Researcher: The surface this minibinder covers, on the STAS domain of the probable sulfate transporter Rv1739c from Mycobacterium tuberculosis, is an exposed strand with its adjoining loops and flanking helices.

The target sequence is DYPQAKRVPGLVVYRYDAPLCFANAEDFRRRALTVVDQDPGQVEWFVLNAESNVEVDLTALDALDQLRTELLRRGIVFAMARVKQDLRESLRAASLLDKIGEDHIFMTLPTAVQAF

The starting binder is SRKALIAALREAEAELKELAPSLSDEGYVTAVYRIPSDYYENDYTIVYVSANASGKVRVEIFDEDGNDGSFDDKTYEFKSFEEFGAFLN

Co-folded model of the target and the binder:
Amino acid sequence: DYPQAKRVPGLVVYRYDAPLCFANAEDFRRRALTVVDQDPGQVEWFVLNAESNVEVDLTALDALDQLRTELLRRGIVFAMARVKQDLRESLRAASLLDKIGEDHIFMTLPTAVQAF
Amino acid sequence: SRKALIAALREAEAELKELAPSLSDEGYVTAVYRIPSDYYENDYTIVYVSANASGKVRVEIFDEDGNDGSFDDKTYEFKSFEEFGAFLN
């Protein structure tokens, strides 16, 4: 048999390649929701690949929580991948780590896909 | 297989080209593929192809090692869809 590649349905993975801070937090949130809106299928998980988001300020943390809350309202799981230690501690300090759930915080991209 | 990998990358190129004008320079949308191993029943290659509004493309290929479940990975960066397309030919 000849195996074939399968696009993983229901999974949106997004990377915002800039530090998240007060200057871009709203742009980040708006564009993330636009990506979900433009996906042709039924989105089940939105995964933020957070490799570029090491230092975040309080405005950025609020934007992440607002994005999570809106996705939850739509029945979409908010997950994060490639979360570095500094970001993980910021999420914990803001009580966002518990809201996301540690079972939806992944160190690597493949483990996020395996969990999905 | 290499055939399945190239097919996935060509499909991603087409899809991401269609999406790229609606993105931003900071925002990368990713197409994710799973390719079953030819030789090991539960092993997979996982492929991430991402692109932004400028057409910068990253391909990340994760090969599962069936013996311990870890992943070997390779990353390719392209400055444009033209460069990515040339790589696929």

How do they fit together?

Modeller: The structures and binding changes here are all computed predictions, not observations. The binder's first strand and the loop before it pair with the target backbone between Lys6 and Asp17. Its first helix lies against target Arg7 and Gln38, while its other strands cover target Leu109, Pro110 and Val113 and reach a charged patch around Glu51.

Researcher: Take alanine in place of Ser22, a binder helix residue that hydrogen-bonds to target Gln38. Does that mutant lose or gain affinity?

Modeller: Neither, by prediction, so the start remains the running best. The bond goes, but the backbones of binder Ala22 and Leu19 bond to target Arg31 and Gln38 respectively, which may compensate.

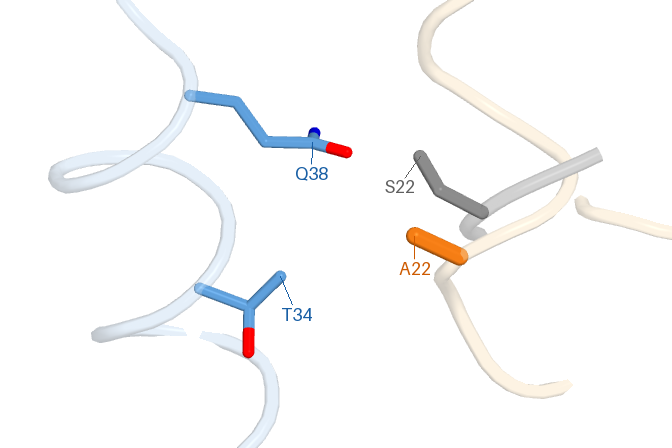
Alanine (orange) in place of binder Ser22 (gray), with target Thr34 and Gln38 (blue). Throughout, dashed lines are the polar contacts of just the one model drawn; the text counts only contacts that most of the models share.

Researcher: Binder Ile46, in the second strand, rests on target Pro110 and Val113; Asp73, in the fourth, has no steady partner. Does leucine in place of Ile46, with glutamate in place of Asp73, reduce affinity?

Modeller: No, predicted affinity rises slightly, and both are kept. Leu46 covers the same residues, while Glu73 forms a salt bridge with target Arg82. Glutamate's longer reach may help, but neither mutation is tested alone.

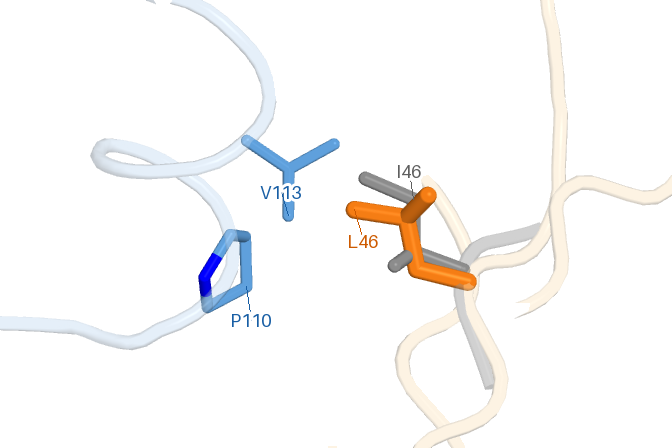
Leucine in place of binder Ile46, with target Pro110 and Val113.

Researcher: Binder Arg58, in the third strand, pairs with target Glu51 but sits near the target's positive Arg15 and Arg82. Would one anticipate weaker binding with histidine in its place?

Modeller: Yes, weaker binding is anticipated, so arginine stays. Histidine hydrogen-bonds to target Arg15 but loses the salt bridge, which seems to matter more than relieving the repulsion.

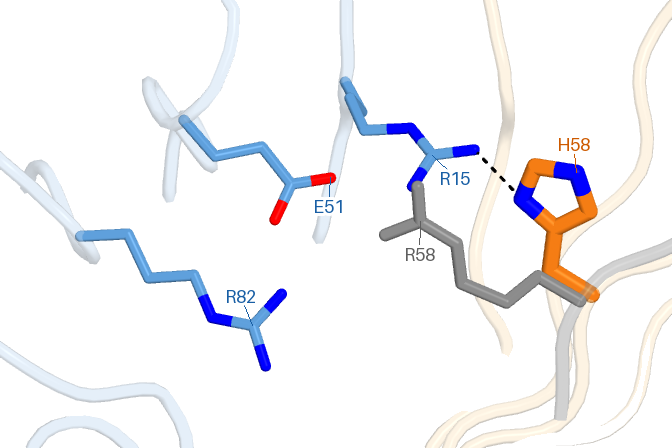
Histidine in place of binder Arg58, with target Arg15, Glu51 and Arg82.

Researcher: In the binder's helix, Leu19 touches target Gln38 and bonds to it through the backbone. Up, down or flat: binding with arginine in place of Leu19?

Modeller: Slightly up in the prediction, making this the running best. Arginine forms a salt bridge with target Asp39 and a hydrogen bond to the backbone of target Val35. The like charge of target Arg7 nearby may limit the benefit.

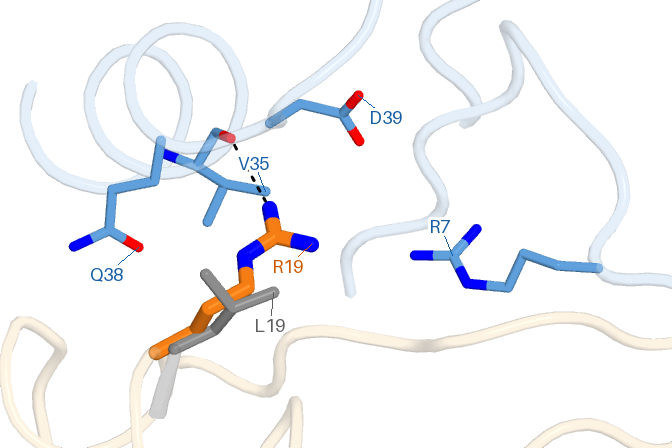
Arginine in place of binder Leu19, with target Arg7, Val35, Gln38 and Asp39.

Researcher: In the binder's first strand, Tyr28 lies against target Arg15 and Asp17, and Val32 against target Val8 and Val13. Is affinity lost or gained with arginine in place of Tyr28 and methionine in place of Val32?

Modeller: A large loss is predicted, and neither is kept. Arg28 forms a salt bridge with target Asp17, but Met32 trades target Val13 for Val113, and binder Thr30 loses its backbone pairing with Val13. The paired strands may be disturbed, though either mutation could be responsible.

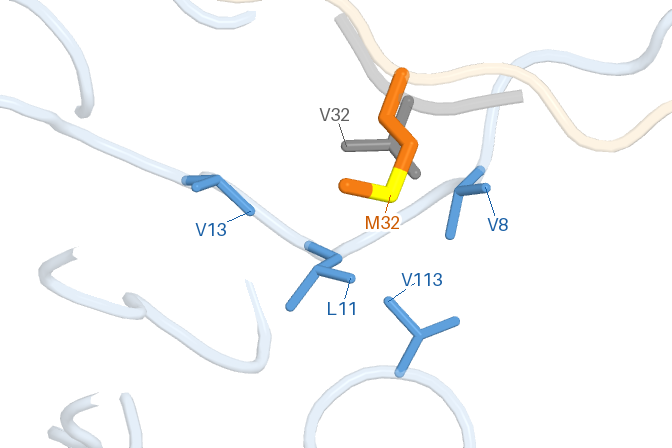
Methionine in place of binder Val32, with target Val8, Leu11, Val13 and Val113.

Researcher: Next door, binder Tyr33 leans on target Lys6 and Arg7. Does valine in its place reduce affinity?

Modeller: Yes, computed affinity falls, so tyrosine stays. Valine only grazes that loop, and is probably too short to lie along those long side chains as a ring can.

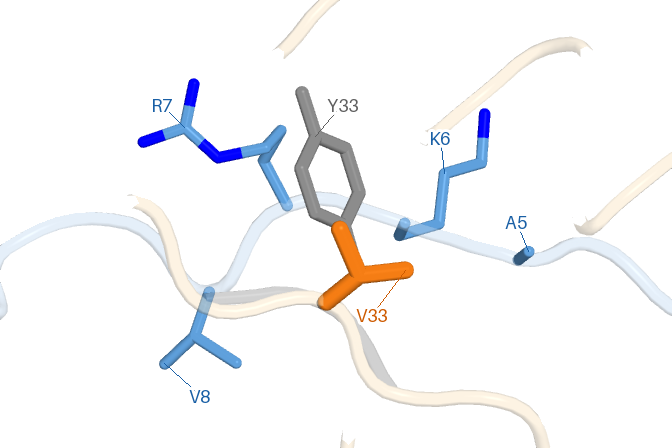
Valine in place of binder Tyr33, with target Ala5, Lys6, Arg7 and Val8.

Researcher: Binder Glu64, in the third strand, makes no lasting target contact. Would one expect valine in its place to bind less well?

Modeller: No, better binding is expected, and it carries forward. Valine brushes target Pro110 and Gln114, and binder Phe71 gains contact with target Thr108. Such light contacts explain little; valine's preference for strands may steady the sheet.

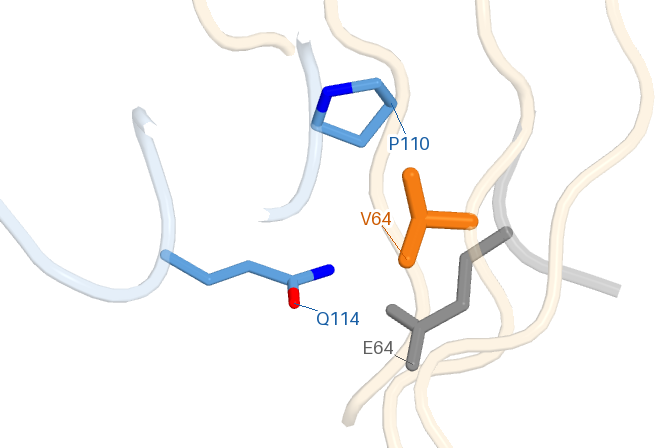
Valine in place of binder Glu64, with target Pro110 and Gln114.

Researcher: Binder Arg34, in the first strand, pairs backbone to backbone with target Lys6. Is binding up, down or flat with tryptophan in its place?

Modeller: Down, as modelled, so arginine remains. The backbone bond survives and binder Tyr33 adds contact with target Ala5, so the contacts don't explain the loss.

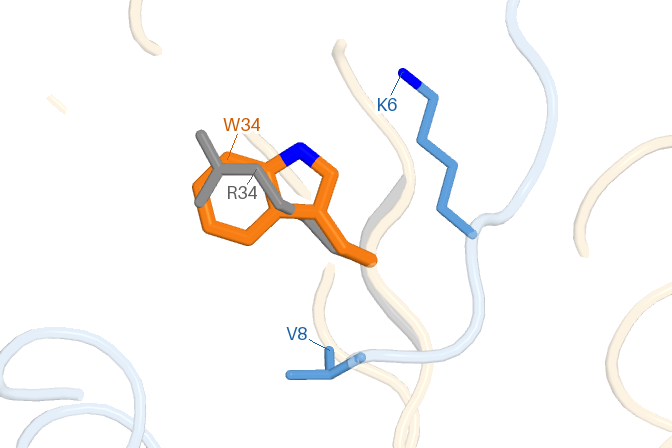
Tryptophan in place of binder Arg34, with target Lys6 and Val8.

Researcher: Binder Gly69, in the fourth strand, only skims target Gln114. Does alanine in its place lose or gain affinity?

Modeller: Predicted affinity is about the same, and glycine stays. Alanine hardly reaches Gln114 either, suggesting that a methyl group has little to fill here.

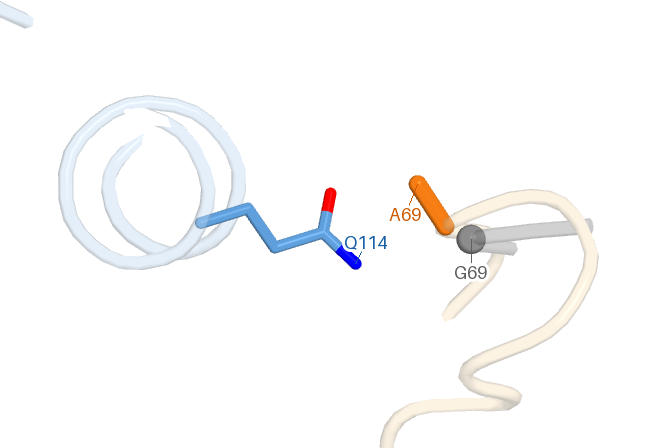
Alanine in place of binder Gly69, with target Gln114.

Researcher: Binder Gly27 opens the first strand, in faint contact with target Tyr14, Arg15 and Tyr16. Does alanine in place of Gly27 reduce affinity?

Modeller: No, it raises predicted affinity and joins the running best. Alanine nestles against target Tyr14, Tyr16 and Arg31, and binder Ser24 gains a hydrogen bond to target Asp27. This methyl probably fills a small hollow, and may also stiffen the strand.

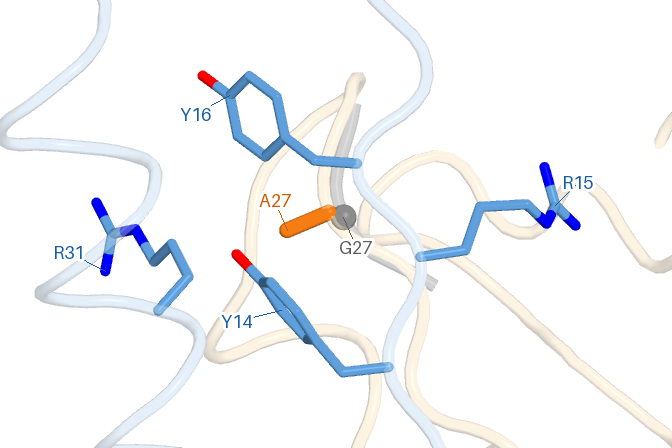
Alanine in place of binder Gly27, with target Tyr14, Arg15, Tyr16 and Arg31.

Researcher: On that strand, binder Val29 touches target Val35, and Arg34 still pairs with target Lys6. Would one anticipate weaker binding with histidine in place of Val29 and tyrosine in place of Arg34?

Modeller: Yes, weaker binding is anticipated, and both are dropped. Those contacts persist, but binder Arg19 and Ser24 lose their hydrogen bonds to target Val35 and Asp27. Histidine might crowd its neighbours, yet tryptophan alone also fares worse at position 34, so tyrosine could be the cause.

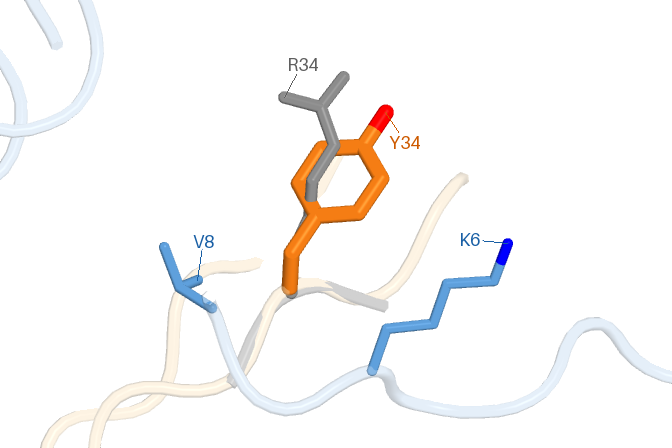
Tyrosine in place of binder Arg34, with target Lys6 and Val8.

Researcher: Mid-strand, binder Thr30 touches target Val13 and hydrogen-bonds to its backbone. Up, down or flat with serine in its place?

Modeller: Flat, by prediction, so threonine is retained. Serine makes the same contacts with Val13, which suggests that threonine's methyl is dispensable.

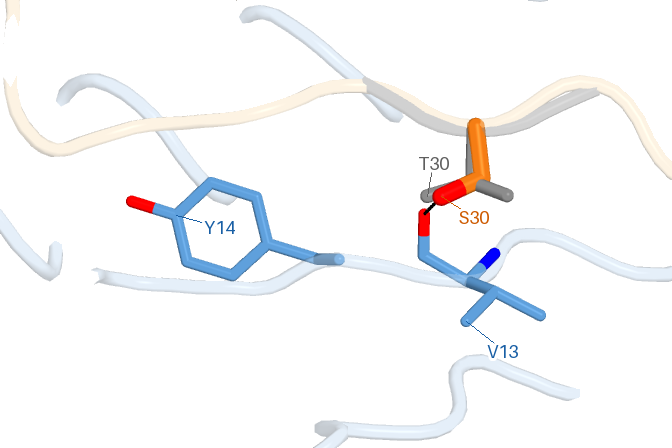
Serine in place of binder Thr30, with target Val13 and Tyr14.

Researcher: Binder Tyr48, in the second strand, covers target Leu109 and Val113 and hydrogen-bonds to the Leu109 backbone. Does phenylalanine in its place lose or gain affinity?

Modeller: It makes a slight predicted gain and is kept. The ring covers both residues without the hydrogen bond. Perhaps that bond does not repay the cost of taking the hydroxyl out of water.

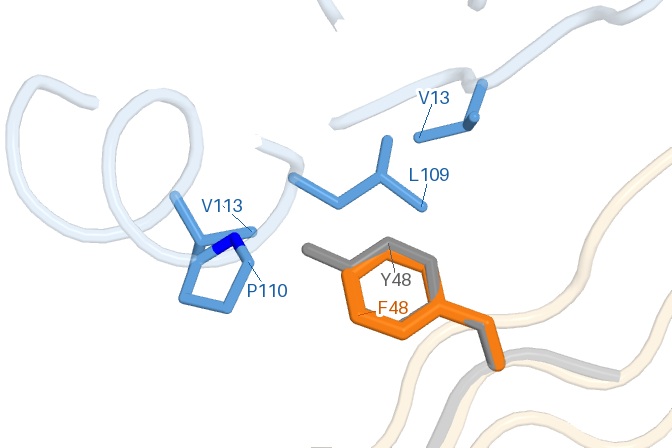
Phenylalanine in place of binder Tyr48, with target Val13, Leu109, Pro110 and Val113.

Researcher: Binder Glu26, in a loop, touches target Tyr16, pairs with the backbone of target Asp17 and sits near the like charge of target Asp27. Does tyrosine in its place reduce affinity?

Modeller: Yes, modelled affinity drops, so glutamate stays. Tyrosine keeps the backbone bond and adds packing against target Asp17 and Ala18. However, binder Tyr44 and Ser50 lose hydrogen bonds to target Gln114 and Arg15, possibly because the ring shifts how the binder sits.

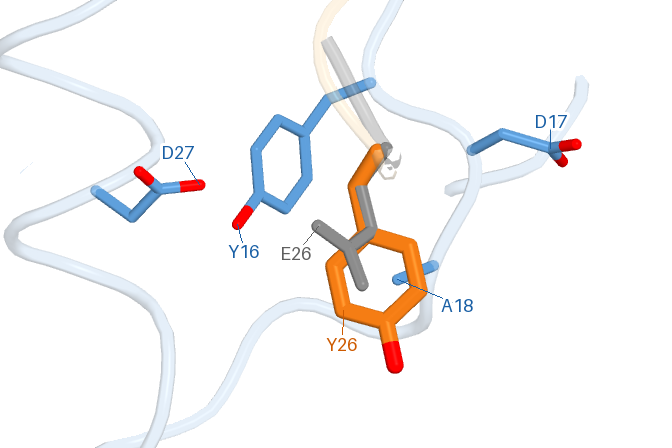
Tyrosine in place of binder Glu26, with target Tyr16, Asp17, Ala18 and Asp27.

Researcher: Which design ranks best overall?

Modeller: The one carrying Arg19, Ala27, Leu46, Phe48, Val64 and Glu73, which is predicted to bind far better than the start.

Its sequence is SRKALIAALREAEAELKERAPSLSDEAYVTAVYRIPSDYYENDYTLVFVSANASGKVRVEIFDVDGNDGSFDEKTYEFKSFEEFGAFLN

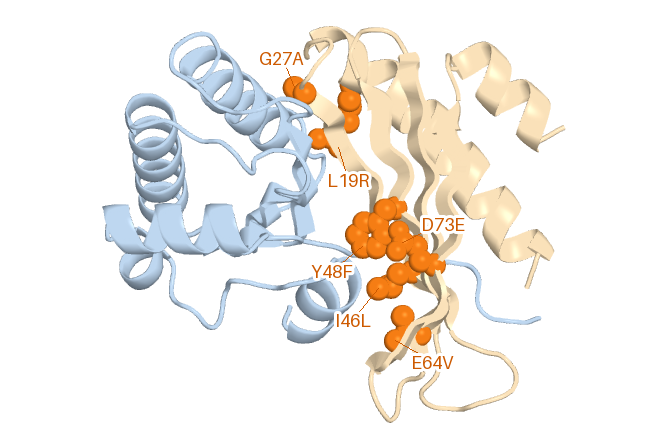
The final complex, with the target pale blue, the binder pale orange and side chains that differ from the start as orange spheres.

Researcher: What does this target want from a binder?

Modeller: The predictions favor backbone pairing through binder positions 26, 28, 30, 32 and 34. Along that stretch they prefer alanine to glycine at 27, against the target's tyrosines, and a ring to valine at 33, while either threonine or serine serves at 30. They also favor nonpolar side chains at 46, 48 and 64, over or beside the helix bearing target Pro110. Charged residues do well facing complementary partners: binder Arg19 near target Asp39, although that bridge is absent from the final model, binder Arg58 at target Glu51, and binder Glu60 and Glu73 at target Arg82.

They argue against histidine at 58, tyrosine at 26, bulky aromatics at 34, and arginine at 28 combined with methionine at 32. Above all, they disfavor adding a local contact at the expense of the strand pairing or hydrogen bonds elsewhere.